# Fitting an antibody to the helices and loops of RimI

A surface that mixes hydrophobic side chains, charges and exposed backbone poses a chemical problem: a binder has to cover the greasy parts without leaving buried polar groups unpaired. Here an antibody Fv meets such a surface on the ribosomal protein S18 acetylase RimI from Mucilaginibacter. All structures and binding changes are computed predictions, with nothing measured at the bench.

Target sequence: MKSSNLYIRPFNEADRDKLKEIYLLCRIQVFYWIDSLLFTLNDFDAHTRDEDIWVAECDGGVVGFMAVWSPDAFIHHLYIDAAHRGKGIGKALLALAKQTYPSPLSLKCLVKNEAALQFYRALGWDVAEEGSDALGDYFLMKSK

Starting antibody: VH: EVQLVQSGAEVKKPGASVKVSCKASGYTFKYASVYWVRQAPGQGLEWIGEIYPVVGRKNFNEKFKSRATLTVDTSTSTAYLELSSLRSEDTAVYYCARNEEELYWGQGTLVTVSS VL: DIQMTQSPSSLSASVGDRVTITCKASQNIYSNLAWFQQKPGKAPKGLIYSASSLHSGVPSRFSGSGSGTDFTLTISSLQPEDFATYYCQQFSDGLRTFGQGTKVEIK

Predicted starting complex, target first:
């Protein structure tokens, strides 16, 4: 992992506009099977309500975030700006989650999101269950 | 108020190309995708393709994929459809649409292809 | 390829009538179905997205229902401005397909 300029910290209000944009653009890019009409900037607030939000900074700029529903150790959102993917930022956020929340951690990974599935499997996450929701079929995955 | 204004009617010969513009006023193309639809005289609606300005993704109806080019100039808030190798069956009204909660349409551009 | 079949292709109705238009997809599209209205010489207008959600400004007499492969647009009490052609549109894997249209005419 390249770590010299990577900084992970709690959310603060100054981050909100940038995180709304990251959340919107990442979902538009990644979820090509979902009509992007369904994604709005205001979704960030509604979808992260009452969650712990951790922010990743790279070279002084906000580049990603992780939102955790702490009662279940459930990683609800993990998004990295497209220009900064493949640099170990997602791995660093998950490492913070492992240190902060009780094991096992869990998350949902949509079946069609093959890149994310490969990422989680490479980090040792296993599929525990399968399901379906309005966004499509998903795997419920758990950490070790 | 958001308004999509399309370029004027075109008359083309078979084999030529046409480039239709769609300019947003009061709004900058940023997050919403823009898609194009055509309607031949007396016919239904036919989706041509869609472009995502910031993300950069383009999706095409396979029927048009080899002949259609979609671009966006974010500095002028203008989307473009270029259709090459025109045939008489390409005679239609061409519409642009901005795909978001408030779905906006251009007024349409008649393209007539005749020898 | 996902094909969309609308029924009927045309119908005649009177003001005040309840009108029902159906759209059938060749495979499961979940709730990824929109309805559009078009009057002669005009651009289409969005009515419904996600099978049942009304676009802003659309009168409440319009409603949509269904999921999977079978979808319905209903106009509970037809008004003079509702005489138009109606199209369904699916979205799947980044691609869109319109149904062939249903013309609603004055009886």
């Amino acid at each position: 992992m390249k770590s010299s300029n990577l900084y992970i910290r709690p959310f603060n209000e100054a981050d909100r506009d940038k995180l709304k944009e990251i959340y919107l653009l990442c979902r538009i890019q990644v979820f090509y099977w979902i009509d992007s009409l369904l994604f709005t900037l205001n979704d960030f607030d509604a979808h992260t309500r009452d969650e712990d939000i951790w922010v990743a900074e790279c070279d002084g700029g906000v580049v990603g975030f992780m939102a955790v529903w702490s009662p279940d150790a459930f990683i609800h959102h993990l998004y990295i700006d497209a220009a900064h993917r493949g640099k170990g930022i997602g791995k660093a956020l998950l490492a913070l989650a492992k240190q902060t929340y009780p094991s096992p951690l869990s998350l949902k990974c949509l079946v069609k999101n093959e890149a994310a599935l490969q990422f989680y499997r490479a980090l040792g996450w296993d599929v525990a269950e399968e399901g379906s929701d309005a966004l499509g079929d998903y795997f419920l995955m758990k950490s070790k | 108020e958001v308004q999509l204004v399309q370029s004027g009617a075109e008359v083309k010969k078979p084999g030529a190309s046409v480039k239709v513009s769609c300019k947003a006023s009061g709004y900058t193309f940023k997050y919403a995708s823009v898609y194009w639809v055509r309607q031949a005289p007396g016919q239904g609606l036919e989706w041509i393709g869609e472009i995502y300005p910031v993300v950069g993704r383009k999706n095409f109806n396979e029927k048009f994929k080899s002949r259609a080019t979609l671009t966006v100039d974010t500095s002028t808030s203008t989307a473009y459809l270029e259709l090459s190798s025109l045939r008489s069956e390409d005679t239609a009204v061409y519409y642009c649409a901005r795909n978001e909660e408030e779905l906006y349409w251009g007024q349409g551009t008649l393209v007539t292809v005749s020898s | 390829d996902i094909q969309m079949t609308q029924s009927p292709s045309s119908l005649s109705a009177s003001v005040g009538d309840r009108v029902t238009i159906t759209c059938k997809a060749s495979q499961n599209i979940y709730s990824n179905l929109a309805w559009f209205q078009q009057k002669p010489g005009k651009a289409p207008k969005g009515l419904i997205y996600s099978a049942s959600s009304l676009h802003s400004g659309v009168p409440s007499r319009f409603s949509g229902s269904g999921s999977g492969t079978d979808f319905t647009l209903t106009i509970s009490s037809l008004q003079p401005e509702d005489f138009a052609t109606y199209y369904c549109q699916q979205f799947s894997d980044g691609l869109r397909t319109f149904g062939q249209g249903t013309k609603v005419e004055i009886k």

Numbering runs sequentially along each chain, and antibody residues are labelled heavy or light. Each design is built on and compared with the current lead, initially the starting antibody.

## Beside the target's loop around Y32

Heavy S33K probably impairs binding severely, according to the prediction. The serine only grazes target S36, and with lysine the complex cannot be modelled reliably. A long, charged side chain may not fit here.

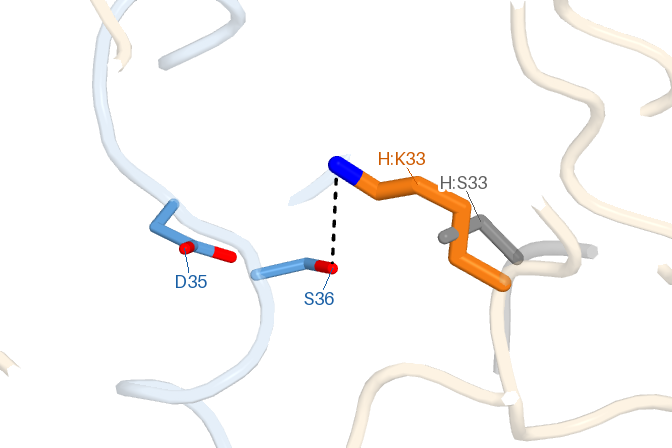
Heavy S33K beside target D35 and S36, with the old side chain gray, the new one orange and target residues blue. Only one of the repeated predictions is pictured each time, with dashes for its possible hydrogen bonds; the discussion ignores those that don't recur across predictions.

Light G94W seems to diminish predicted affinity sharply. The glycine backbone hydrogen-bonds to the backbone of target Y32, whereas the tryptophan design has no dependable bound structure. Such a close approach plausibly leaves little room for a bulky ring.

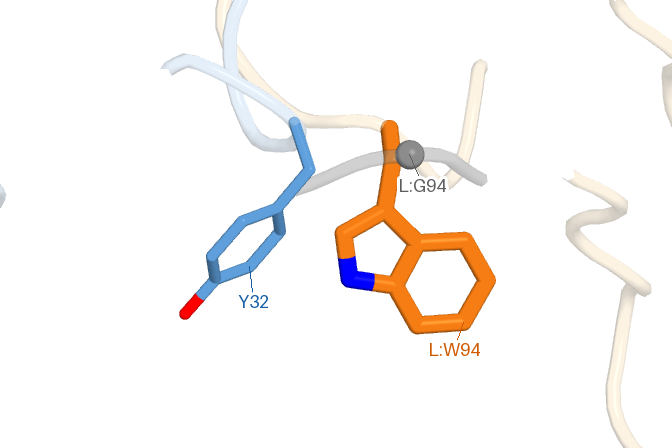
Light G94W beside target Y32.

## Along the helix and the loop that follows

Heavy Y52L: a worse binder, as modelled. Leucine rests against target I28, as tyrosine does, but heavy V55 loses contact with target Q29 and heavy N99 with target L37. A flat ring may hold the surrounding interface in place better than a branched side chain.

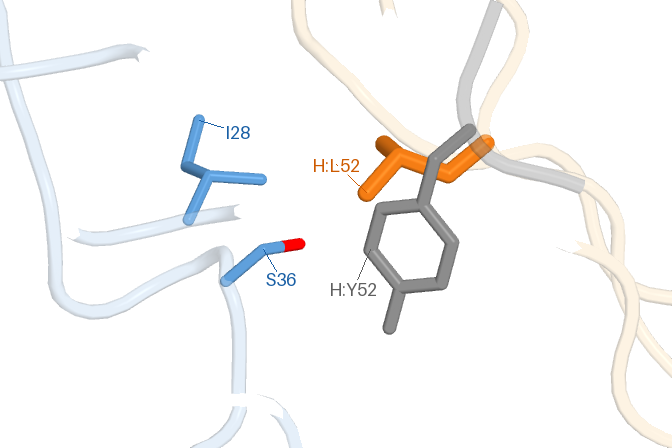
Heavy Y52L with target I28 and S36.

Heavy Y31V probably weakens binding, the calculation suggests. Tyrosine hydrogen-bonds to target E21 and lies against target E21, L24, L25 and L41. Valine keeps no lasting contact. It is hydrophobic, but apparently too short to reach the leucines, and its side chain cannot hydrogen-bond.

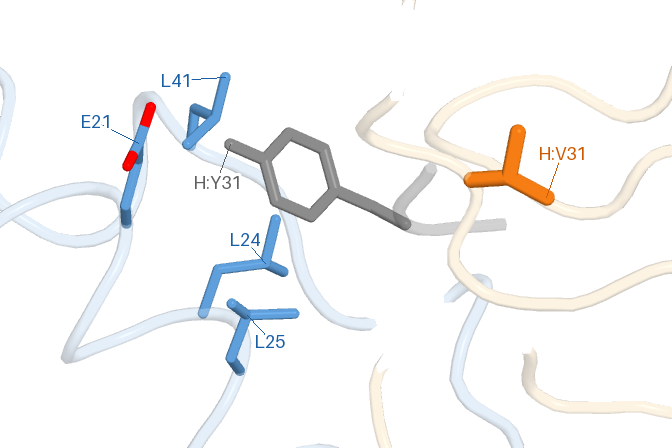
Heavy Y31V with target E21, L24, L25 and L41.

Heavy N99P + heavy E100G + light D93S seems to lower computed affinity. Proline stays against target L37 but forfeits asparagine's hydrogen bond to target D35. Glycine, like the glutamate it replaces, only brushes target L37. Serine gives up the salt bridge to target K112, and heavy Y31 and V54 slip off target L25. The lost polar pairings are plausible causes, though their separate costs are unknown.

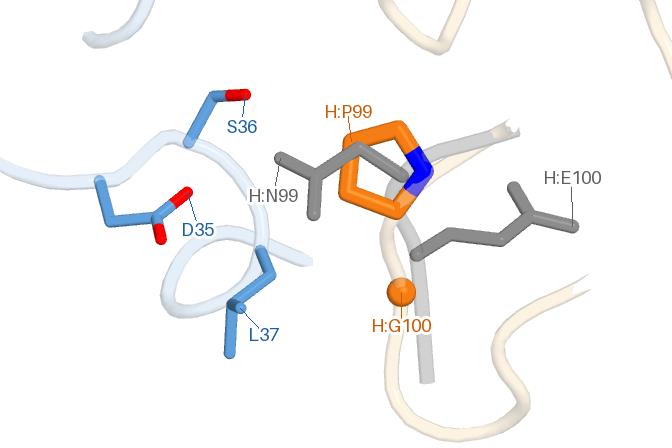
Heavy N99P + heavy E100G with target D35, S36 and L37.

Heavy Y52R + light D93N: a far worse binder in the prediction. Arginine keeps contact with target I28 and adds hydrogen bonds to the backbone of target I28, F31 and I34, while asparagine reduces the target K112 salt bridge to a hydrogen bond. Heavy N99 gains hydrogen bonds to target S36, but heavy Y31 loses its bond to target E21, and heavy V54 and V55 leave target L25 and I28. The new bonds may come at the expense of the fit along the helix.

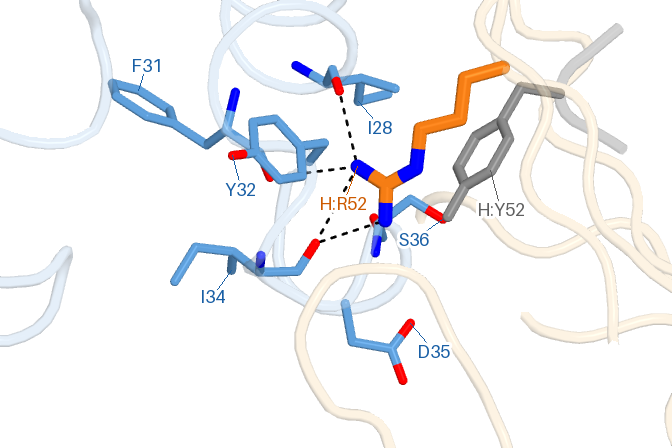
Heavy Y52R with target I28, F31, Y32, I34, D35 and S36.

## The light chain facing target W33 to D35

Light N32Q + light S92W probably improves binding, as computed. Neither original residue holds a stable contact. The longer glutamine reaches target I34 and hydrogen-bonds to the backbone of target D35, while tryptophan lies against target W33, I34 and K112. Covering nonpolar surface while pairing with backbone is a likely benefit, though neither substitution can be credited alone. Both carry forward in the current lead.

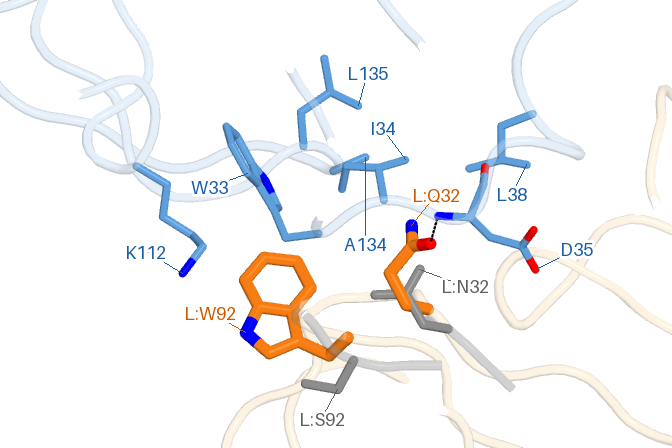
Light N32Q + light S92W with target W33, I34, D35 and K112.

Heavy E102D + heavy L103Y + light R96E seems to cut predicted affinity drastically. Both original heavy residues merely skim target L37, whereas light R96 forms a salt bridge with target D35. The new design yields no trustworthy pose. Placing a negative charge opposite that aspartate is the natural suspect, but it is not tested alone.

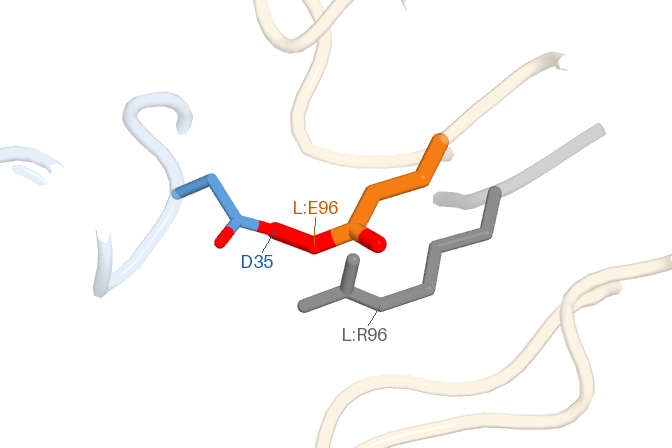
Light R96E opposite target D35.

## The heavy loops facing target L24 and I28

Heavy E100F: a better predicted binder. Glutamate hardly reaches target L37, while phenylalanine settles against target L24. This leucine-rich surface presumably suits a nonpolar ring better than a carboxylate, which is costly to strip of water. The substitution joins the current lead.

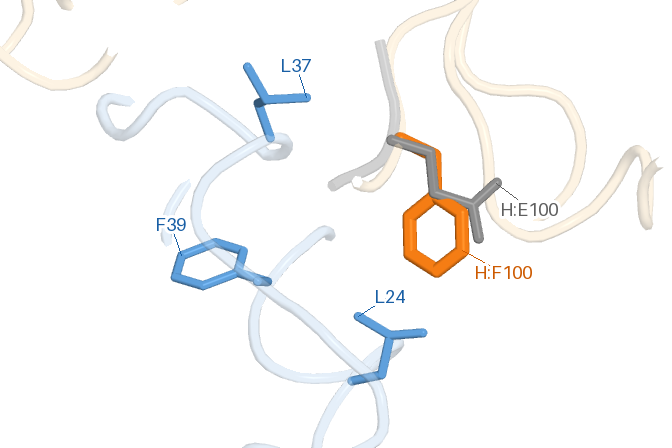
Heavy E100F with target L24, L37 and F39.

Heavy Y31R + heavy F100Y + heavy E102G probably impairs binding in the model. Arginine replaces the hydrogen bond to target E21 with a salt bridge and still touches target L24 and L41, but no longer L25. The new tyrosine keeps the target L24 contact, glycine remains marginal to target L37, and heavy E101 parts from target T40. The salt bridge apparently cannot offset the other changes.

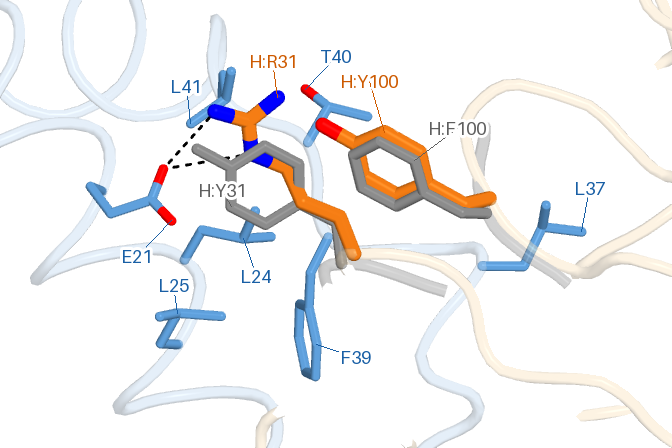
Heavy Y31R + heavy F100Y with target E21, L24, L25 and L41.

Heavy S33R seems to reduce modelled affinity greatly. Where serine just brushes target S36, arginine presses on target I28 and S36 and hydrogen-bonds to the backbone of target I28 and F31. Despite some gains elsewhere, heavy V55 loses its packing against target I28, and heavy R57 its bond to that residue's backbone. Together with the lysine result, this suggests that a long cation here disrupts its neighbours.

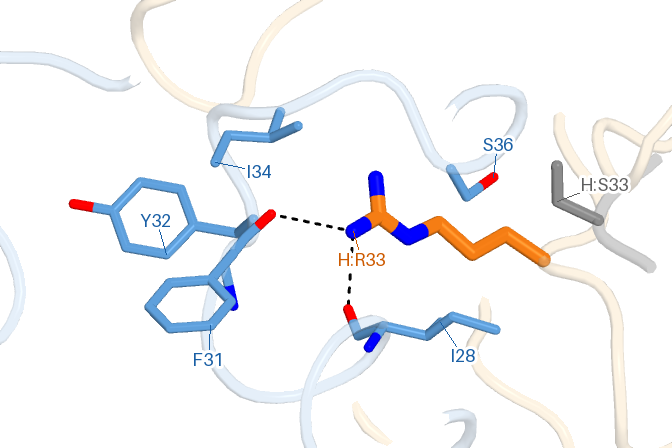
Heavy S33R with target I28, F31, Y32, I34 and S36.

## From the rim at target K112 and G136 toward D35

Heavy V54N + light Y30F: essentially no change in predicted binding. Asparagine drops valine's contact with target L25, while phenylalanine sits against target G136 as tyrosine does. The contacts do not explain why the loss is tolerated. Neither substitution is kept.

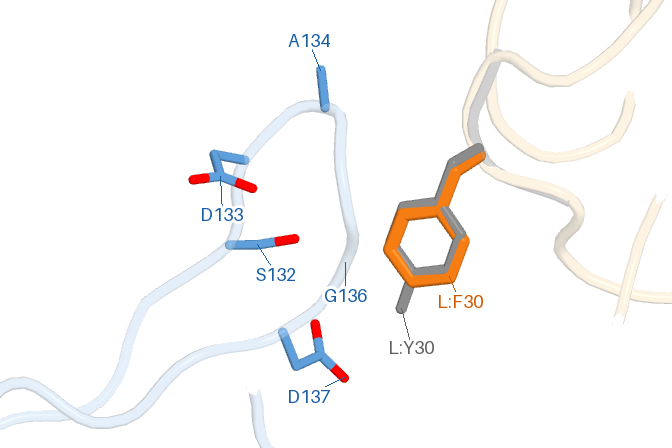
Light Y30F with target S132, D133, A134, G136 and D137.

Light D93E probably makes little difference to computed binding. Either acid forms the salt bridge with target K112, which may matter more than side-chain length. Light W92 loses contact with target W33, and light G94 its backbone bond to target Y32, without evident net cost. The current lead keeps aspartate.

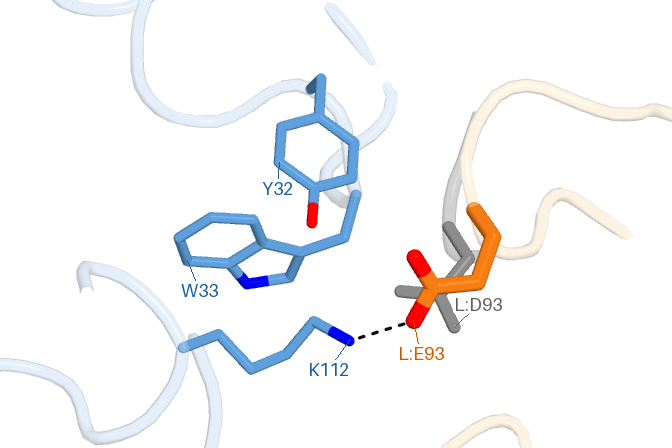
Light D93E with target Y32, W33 and K112.

Heavy F29Y + heavy Y52F + light F91T seems to enhance predicted affinity. Heavy position 29 has no stable target contact before or after. Heavy F52 only grazes target I28, where tyrosine packs closely, and light T91 keeps contact with target D35 while releasing W33 and I34. Elsewhere, light Y30 gains contact with target D137 and light S50 with target L38, although heavy R57 and light Q32 lose bonds to the backbone of target Q29 and W33, respectively. Smaller side chains may let the light chain settle differently, but no substitution is isolated. All of them enter the current lead.

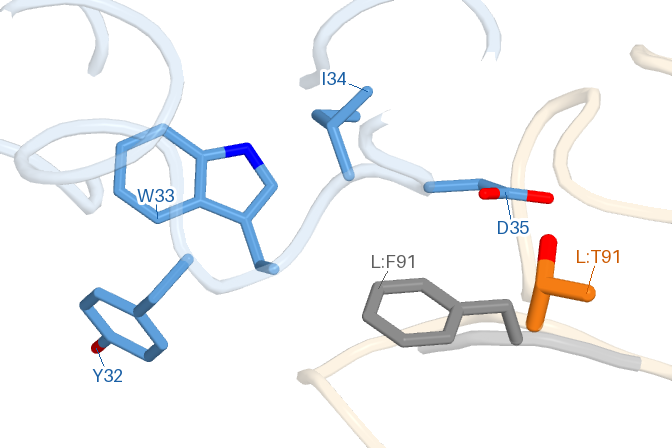
Light F91T with target Y32, W33, I34 and D35.

Heavy N99E + light Q32Y + light D93G: a worse binder by prediction. Glutamate replaces a hydrogen bond to target D35 with a nearby like charge. Tyrosine trades glutamine's bond to the target D35 backbone for one to the target A134 backbone, and touches target I34 and L38. Glycine keeps a backbone bond to target W33 but loses the target K112 salt bridge. Light T91 gains a hydrogen bond to target D35, while light Y30 and S50 lose their packing against target D137 and L38. Poorer charge matching plausibly outweighs the gains.

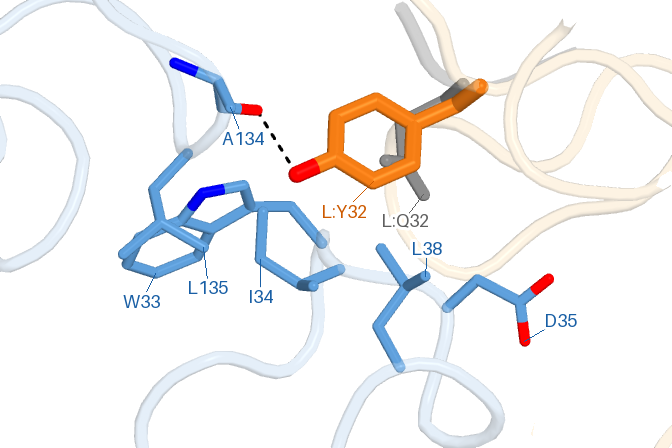
Light Q32Y with target I34, D35, L38 and A134.

## The interface as a whole

The best design is heavy F29Y + heavy Y52F + heavy E100F + light N32Q + light F91T + light S92W. It is predicted to bind far better than the starting antibody, with a confidently modelled interface.

Final antibody: VH: EVQLVQSGAEVKKPGASVKVSCKASGYTYKYASVYWVRQAPGQGLEWIGEIFPVVGRKNFNEKFKSRATLTVDTSTSTAYLELSSLRSEDTAVYYCARNFEELYWGQGTLVTVSS VL: DIQMTQSPSSLSASVGDRVTITCKASQNIYSQLAWFQQKPGKAPKGLIYSASSLHSGVPSRFSGSGSGTDFTLTISSLQPEDFATYYCQQTWDGLRTFGQGTKVEIK

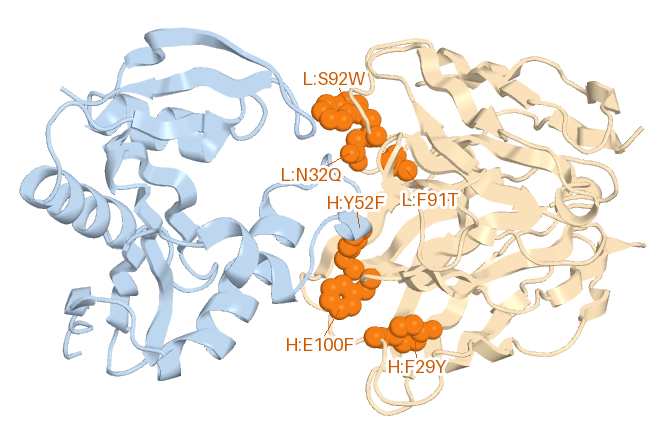
The final complex, with the target pale blue, the antibody pale orange and side chains that differ from the start as orange spheres.

On the target's leucine-rich helix, the predictions favor aromatic residues: tyrosine at heavy 31, which also hydrogen-bonds to target E21, and phenylalanine at heavy 100. Around target W33 and I34, they favor tryptophan at light 92 together with glutamine at light 32. Phenylalanine at heavy 52 and the smaller threonine at light 91 are supported only jointly, alongside heavy Y29.

The favored designs also keep the target's charges paired, with heavy N99 and light R96 at target D35 and an acid at light 93 for target K112, though this evidence comes mostly from combined substitutions. The predictions argue against acids facing target D35, long cations at heavy 33, tryptophan at light 94, and branched aliphatic replacements for the rings at heavy 31 and 52. They also caution against gaining hydrogen bonds at the price of established packing along the helix.